Editing a nanobody against RuvC

The binder covers a patch of bacterial RuvC, the endonuclease that resolves Holliday junctions, made of exposed β-strands, the side of a helix and a basic loop near the C-terminus.

Target: MIILGIDPGSVITGYGVITKQGRHCKLIECGAIRTKSGQALPDRLKQIYDGLCQVIDTHKPEQVAIESMFAGRYPKAALTLGHARGVALLAVANRDLPVSEYAPREVKMAVVGVGAASKEQVQYMVRAILKLPRVPKPADAADAVAIALCHTQRTLGRI

Starting nanobody: EVQLQASGGGLVQAGGSLRLSCAASGRISDDYEMAWFRQAPGKEREFVTAIRLSDGSTSYTDSVKGRFTISRDNAKNTVYLEMNSLKPEDTAVYYCATVENGYGVITRFAAAYEYWGQGTQVTVSS

In silico complex, binder last:
Amino acid sequence: MIILGIDPGSVITGYGVITKQGRHCKLIECGAIRTKSGQALPDRLKQIYDGLCQVIDTHKPEQVAIESMFAGRYPKAALTLGHARGVALLAVANRDLPVSEYAPREVKMAVVGVGAASKEQVQYMVRAILKLPRVPKPADAADAVAIALCHTQRTLGRI
Amino acid sequence: EVQLQASGGGLVQAGGSLRLSCAASGRISDDYEMAWFRQAPGKEREFVTAIRLSDGSTSYTDSVKGRFTISRDNAKNTVYLEMNSLKPEDTAVYYCATVENGYGVITRFAAAYEYWGQGTQVTVSS
């Protein structure tokens, strides 16, 4: 089973593609889709959309996991992130792929075993679980892989 | 920050050869992938080839396999593209690019690359 994890961001959007066969997870590819900081928001969103479409069309994931959003105390920051997340969801929806959403605490609990884990602890555990020589870079890529790993541990089936 | 300078383009007759160079002015560690992309007029930028610096593994798009060779001179922070048996279809602006993190397969997605050089024009006449 091929799973795509997405860590949305308006400047950098992380992606992680893993396989799960039985109890074994293997990294296929991870990285980040980057936008040019001087470009207008619509052009940056198009770059994120097009990049995610390329990832999906290349790896043919069967399931997608994305980090959920909480409407927090900082509406402007949430709005900015919401643009990138909406574009990511659209790319997935246009391929009729099932999407599962996971809260940051859920991802931390699944990957580290502690809901209050630091980002560095999550990234270290991504390396350890997948038996990689080093922590994936950029951090957005490692975070996207963590979201995909969380999905593998949260009972698949329909979501 | 990494700055990349691509050079070596020019006009050549079909069947000819060219060698492109991409010099990096910033520090590039073994954690990087270095790639060549090309863009013909009116078309999207497409992947040509890449090399992963950590283990020397390479990837080539099918249309150039057997004709193009990517190589690196680590002492000079320079990547080369040897282009042989050139065809008119190879006419494009060639860009070098690099990104830190090459775990898994070598990425072929232009959007994933962090640093880009200025292009160098390659024109293959029939």
């Amino acid at each position: 089973m091929i799973i795509l994890g997405i860590d949305p961001g308006s400047v950098i959007t992380g992606y992680g593609v893993i396989t799960k066969q039985g109890r074994h997870c293997k990294l296929i590819e991870c990285g980040a889709i980057r936008t040019k900081s001087g470009q207008a928001l619509p052009d940056r969103l198009k770059q994120i959309y097009d990049g995610l479409c390329q990832v999906i069309d290349t790896h043919k994931p069967e399931q997608v996991a994305i980090e959920s959003m909480f409407a927090g105390r900082y509406p402007k920051a949430a709005l900015t992130l919401g643009h990138a997340r909406g574009v990511a969801l659209l790319a997935v929806a246009n391929r009729d792929l099932p999407v599962s959403e996971y809260a940051p605490r859920e991802v931390k609990m699944a990957v580290v075993g502690v809901g209050a884990a630091s980002k560095e602890q999550v990234q270290y555990m991504v390396r350890a679980i997948l038996k990689l020589p080093r922590v994936p870079k950029p951090a957005d890529a490692a975070d996207a892989v963590a979201i995909a790993l969380c999905h593998t541990q949260r009972t698949l089936g329909r979501i | 920050e990494v700055q990349l300078q691509a050079s070596g383009g020019g006009l050549v007759q079909a069947g000819g050869s060219l060698r492109l160079s991409c010099a990096a002015s910033g520090r590039i560690s073994d954690d990087y992938e270095m790639a060549w992309f090309r863009q013909a007029p009116g078309k999207e930028r497409e992947f040509v080839t890449a090399i992963r610096l950590s283990d020397g593994s390479t990837s080539y798009t099918d249309s150039v396999k057997g004709r193009f060779t990517i190589s690196r001179d680590n002492a000079k922070n320079t990547v080369y593209l040897e282009m042989n048996s050139l065809k008119p279809e190879d006419t494009a602006v060639y860009y070098c690019a690099t990104v830190e993190n090459g775990y898994g397969v070598i990425t072929r997605f232009a959007a994933a690359y962090e640093y880009w050089g200025q292009g160098t024009q390659v024109t293959v006449s029939s």

Numbering is sequential along each chain, with no antibody scheme applied. Every structure and outcome here is computed from predicted complexes, and none is measured.

On the target, the strands present Leu27 to Arg34, the helix Gln54, Val55 and Thr58, and the loop Pro133 to Lys137. The nanobody meets them through CDR3, which holds every edited position except Asp31 of CDR1. Each round is compared with the parent, the best design up to that point.

Round 1. A110P replaces a binder alanine that just grazes the target's Gln54. The variant is predicted to associate less readily than the parent and is dropped. It has no reliable pose; proline may restrict the backbone in a way this version of CDR3 cannot accommodate.

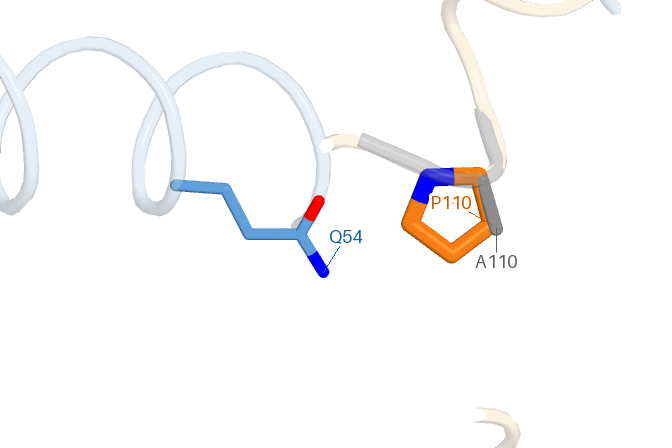
A110P beside target Gln54, with the old side chain gray, the new one orange and target residues blue. The close-ups each come from a single predicted structure, whose polar contacts are dashed; a bond that most other predictions lack is treated as absent in the text.

Round 2. T107I removes the binder hydroxyl that hydrogen-bonds to the target's Glu29. The computed binding call is a loss. The model cannot place this variant with confidence, which suggests that the starting design relies on that bond.

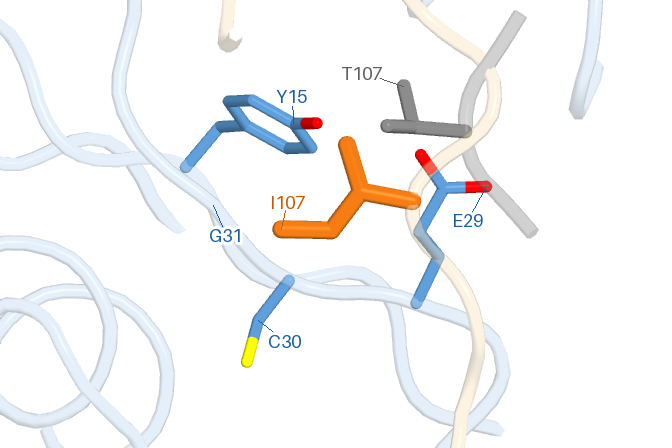
T107I with target Tyr15, Glu29, Cys30 and Gly31.

Round 3. E114A trims a binder glutamate that packs against the target's Arg34 and forms a salt bridge with it. Per the model, affinity probably stays about the same, and the parent is retained. Alanine keeps the packing without the charge, so the bridge seems to add little, as is common for ion pairs exposed to water.

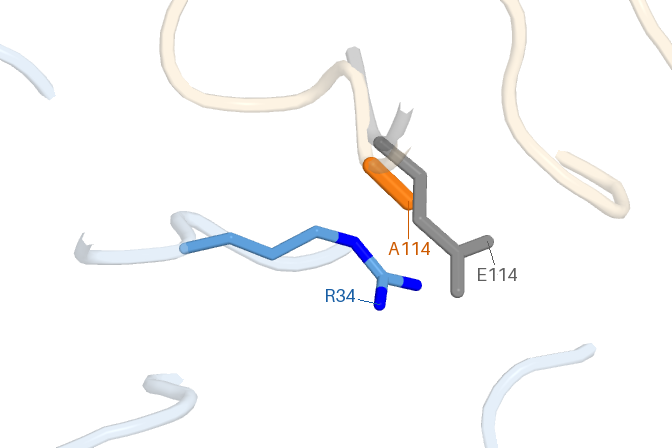
E114A with target Arg34.

Round 4. Y113F takes the hydroxyl from a binder tyrosine that only brushes the target's Arg34. The substitution reduces predicted affinity and is discarded. No trustworthy pose emerges, and so faint a contact does not explain why.

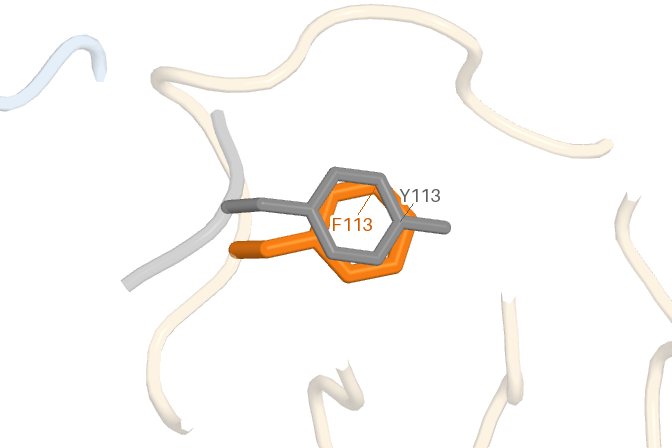
Y113F, with no target residue close enough to be drawn.

Round 5. F109T replaces the binder ring lying on Gln54, Val55 and Thr58 of the target's helix. In the modelled complex this is a strongly affinity-enhancing change, and it becomes the parent. Thr109 still packs on Gln54 and Val55 and adds a hydrogen bond to Glu29. The backbones of binder Arg108 and Ala111 now bond to Glu29 and Gln54 respectively, and Thr107 packs on Glu29, while Tyr103 loses its hold on Pro133 and Arg134. The smaller, polar side chain probably lets CDR3 settle closer between strand and helix.

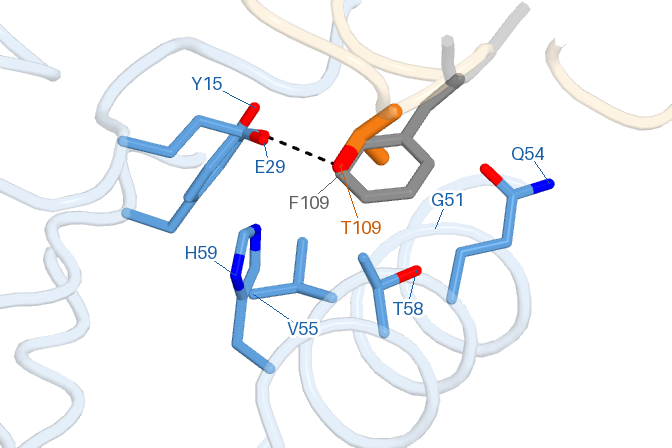
F109T with target Glu29, Gln54, Val55, Thr58 and His59.

Round 6. Y103R swaps out a binder tyrosine now resting on the target's Cys30 and Pro136. The variant is expected to associate less readily than the parent and is set aside. Arg103 packs on the target's Arg134 but brings its positive charge close to both that residue and Lys137, so repulsion is a likely cause.

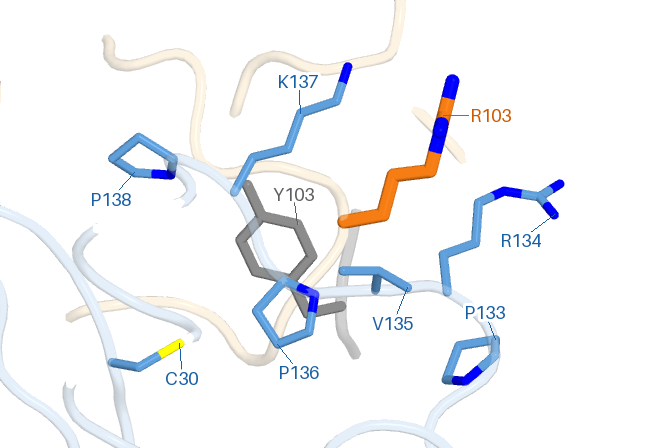
Y103R with target Cys30, Arg134, Pro136 and Lys137.

Round 7. V105Y enlarges a binder valine that sits against the target's Leu27. The predicted binding call is a large loss, so valine stays. The complex has no dependable pose, perhaps because the ring is too bulky for this edge of the sheet.

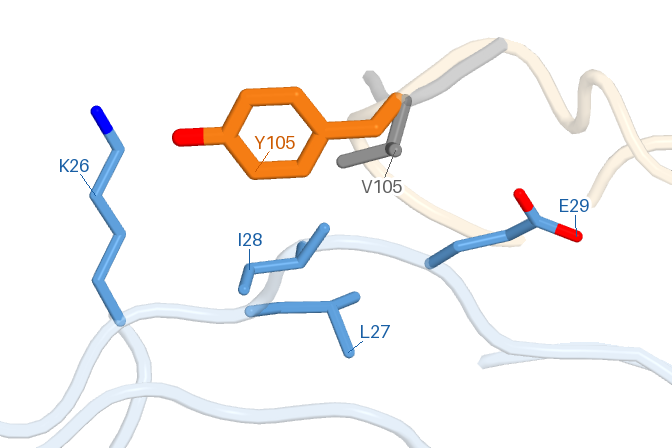
V105Y with target Lys26, Leu27, Ile28 and Glu29.

Round 8. A110V alters a binder alanine whose backbone now hydrogen-bonds to the target's Gln54. Per the model, it probably lowers affinity, and it is not kept. Val110 preserves that bond and adds packing on Gln54, but neighbouring Ala111 loses its own backbone bond to the glutamine. The branched side chain may nudge the loop out of position.

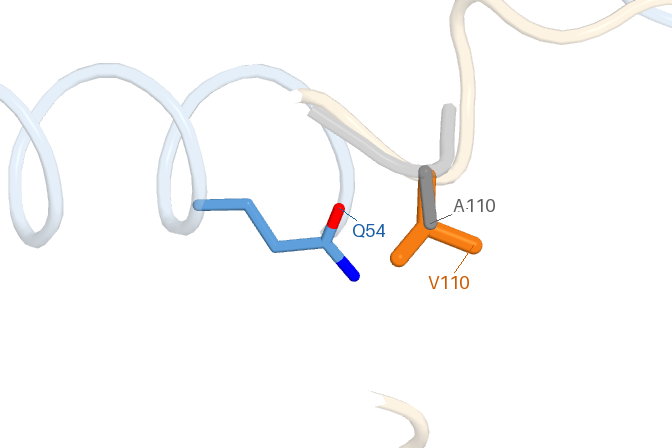
A110V with target Gln54.

Round 9. T109S removes a methyl group from the binder threonine that bonds to the target's Glu29 and packs on Gln54 and Val55. The substitution sharply reduces predicted affinity and is dropped. The model finds no convincing pose. Since serine retains a hydroxyl, the methyl presumably matters for packing on the helix or for orienting the hydrogen bond.

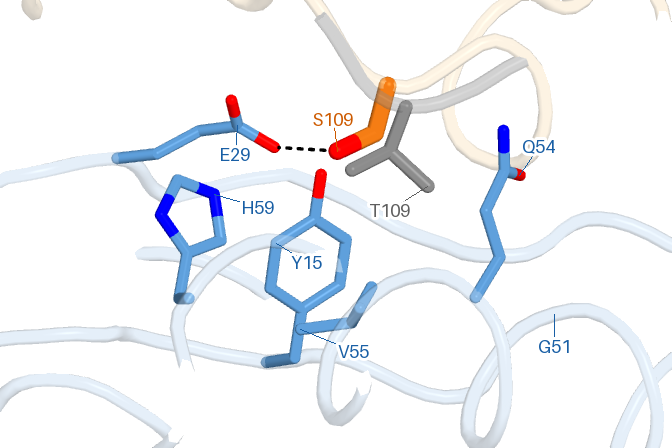
T109S with target Glu29, Gln54, Val55 and His59.

Round 10. Y103S/I106T/A112I changes three binder residues: Tyr103 lies on the target's Cys30 and Pro136, Ile106 skims Glu29, and Ala112 packs on Tyr15. Together they are a strongly affinity-reducing change in the model, and none is kept. Ser103 holds only Pro136, Thr106 remains marginal, and Ile112 touches both Tyr15 and Ala32. Binder Glu100 trades its salt bridge with Lys137 for one with Arg34, while binder Asp31 and Ser54 gain contacts with Lys137 and Arg134 respectively. The binder seems to shift, but no single edit can be blamed.

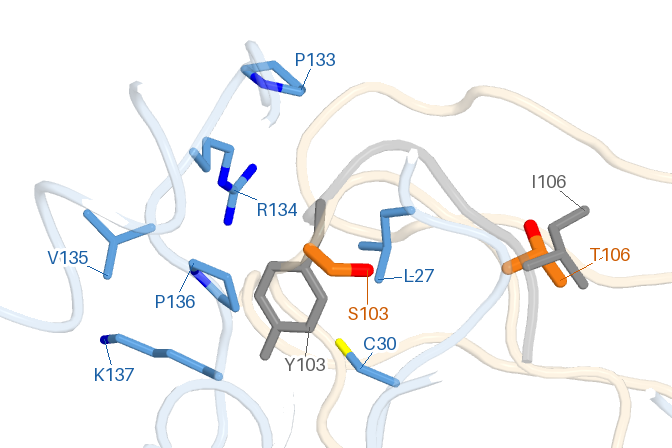
Y103S/I106T with target Leu27, Cys30, Arg134 and Pro136.

Round 11. A110P returns, now beside Thr109, replacing the binder alanine whose backbone bonds to the target's Gln54. The variant is predicted to associate more readily than the parent and takes its place. Pro110 packs on Gln54 instead of hydrogen-bonding to it. Only position 109 differs from round 1, so proline may stiffen a loop shape that is favorable with threonine there but not with phenylalanine.

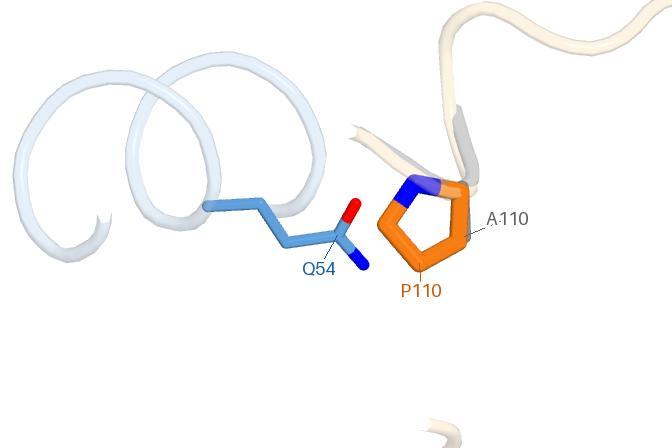
A110P with target Gln54.

Round 12. Y103V shortens a binder tyrosine that, in this parent, only grazes the target's Leu132, Pro133 and Arg134. The computed binding call is essentially no change, so tyrosine stays. Val103 nestles against Leu27, Cys30, Leu132 and Pro136. It appears to suit this nonpolar patch, though the extra contacts bring no clear advantage.

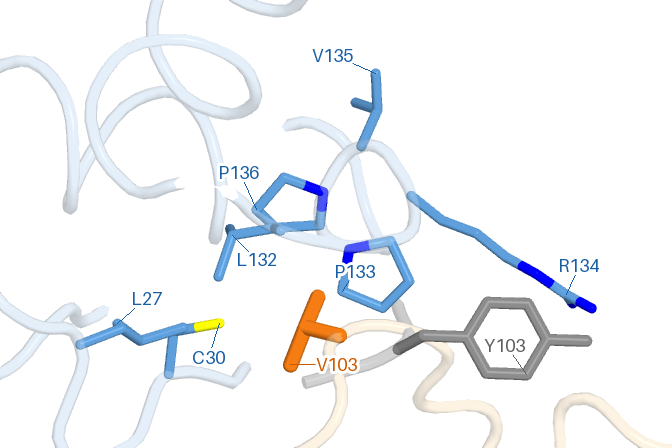
Y103V with target Leu27, Cys30, Leu132 and Pro136.

Round 13. T107I is tried again, with the binder threonine now packing on the target's Glu29 and bonding to the backbone of Cys30. Per the model, it probably boosts affinity, and it becomes the parent. Ile107 keeps the packing and gives up the bond. Unlike in round 2, binder Arg108 and Thr109 can supply hydrogen bonds to Glu29, which plausibly frees this position for a larger nonpolar side chain.

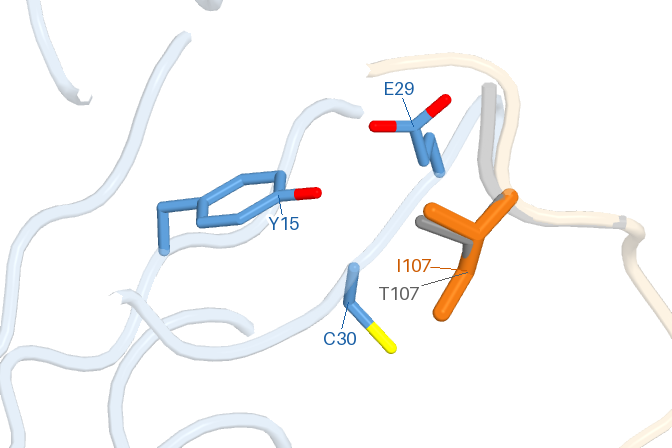
T107I with target Tyr15, Glu29 and Cys30.

Round 14. G102D/Y103V/A111V edits three binder positions. The Gly102 backbone bonds to the target's Arg134; Tyr103 packs on Leu27, Cys30 and Pro136 and bonds to the Cys30 backbone; Ala111 packs on Gly51 and bonds through its backbone to Gln54. The combination enhances predicted affinity and is carried forward whole. Asp102 forms a salt bridge with Arg134 as binder Asp31 loses its own. Val103 gives up the hydrogen bond but adds Leu132 to the packing, and Val111 adds Ile33. Charge pairing and fuller packing could both help. Y103V alone was neutral in an earlier parent, and the other two edits are never tested separately.

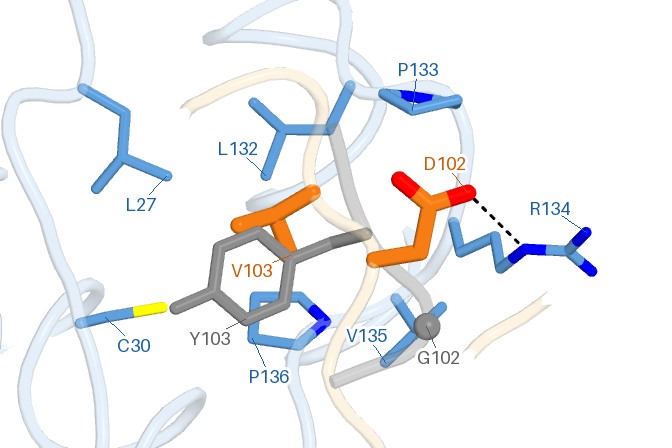
G102D/Y103V with target Leu27, Cys30, Leu132, Arg134 and Pro136.

Round 15. D31K reverses the charge of the CDR1 aspartate that packs on the target's Arg134 and pairs with Lys137. In the modelled complex this is an affinity-reducing change, and it is discarded. Lys31 sits near Lys137, probably turning attraction into repulsion, and binder Ala112 also loses its backbone bond to Arg34.

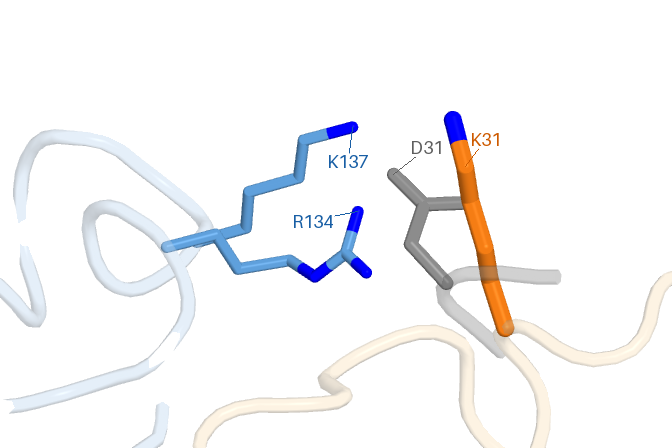
D31K with target Arg134 and Lys137.

Round 16. G104L adds a side chain to a binder glycine in light contact with the target's Pro133. The variant is expected to associate far less readily than the parent, so glycine stays. Leu104 does pack on Pro133, and the contacts leave the loss unexplained. The loop may need backbone angles that only glycine adopts easily.

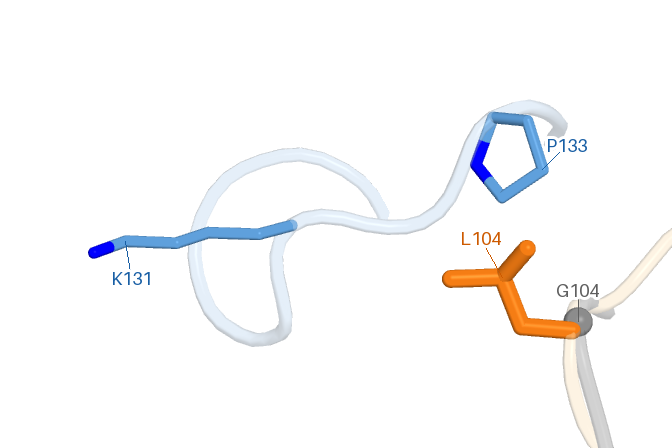
G104L with target Lys131 and Pro133.

Round 17. V105Y is repeated in the current parent, where the binder valine still rests on the target's Leu27. The predicted binding call is again a large loss, and the edit is dropped. Tyr105 packs on Leu27, but binder Val103 loses its contact with that leucine, suggesting that the ring crowds its neighbour away.

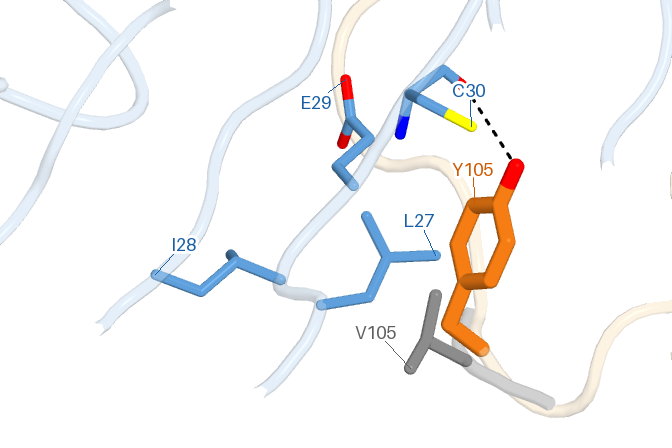
V105Y with target Leu27, Ile28, Glu29 and Cys30.

The best design overall comes from round 14 and carries G102D/Y103V/T107I/F109T/A110P/A111V. It is predicted to bind far better than the starting nanobody, with a confidently modelled interface.

Final nanobody: EVQLQASGGGLVQAGGSLRLSCAASGRISDDYEMAWFRQAPGKEREFVTAIRLSDGSTSYTDSVKGRFTISRDNAKNTVYLEMNSLKPEDTAVYYCATVENDVGVIIRTPVAYEYWGQGTQVTVSS

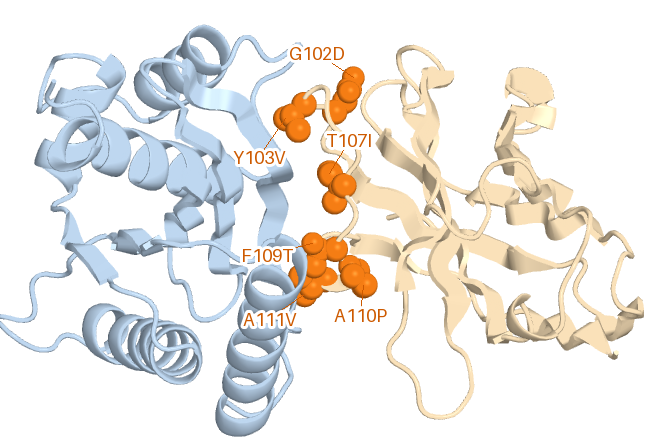
The whole final complex, with the target pale blue, the binder pale orange and side chains that differ from the start as orange spheres.

Against this face of RuvC, the predictions favor a CDR3 anchored between strand and helix by threonine at binder position 109, which bonds to the target's Glu29 and His59 and packs on Gln54 and Val55. Both phenylalanine and serine fare much worse there. Proline at 110 helps once that threonine is present, and isoleucine at 107 helps with both in place. Backbone bonds from binder 108, 111 and 112 to Glu29, Gln54 and Arg34 support this stretch, while the salt bridge from Glu114 looks dispensable.

The nonpolar patch of target Leu27, Cys30, Leu132 and Pro136 accepts valine or tyrosine at binder 103, with a compact valine at 105 resting on Leu27. Facing the target's Arg134 and Lys137, the best design places acids at binder 31, 100 and 102. The predictions argue against positive charge at 31 or 103, bulk at 104 or 105, and, at least in the starting design, loss of the Tyr113 hydroxyl.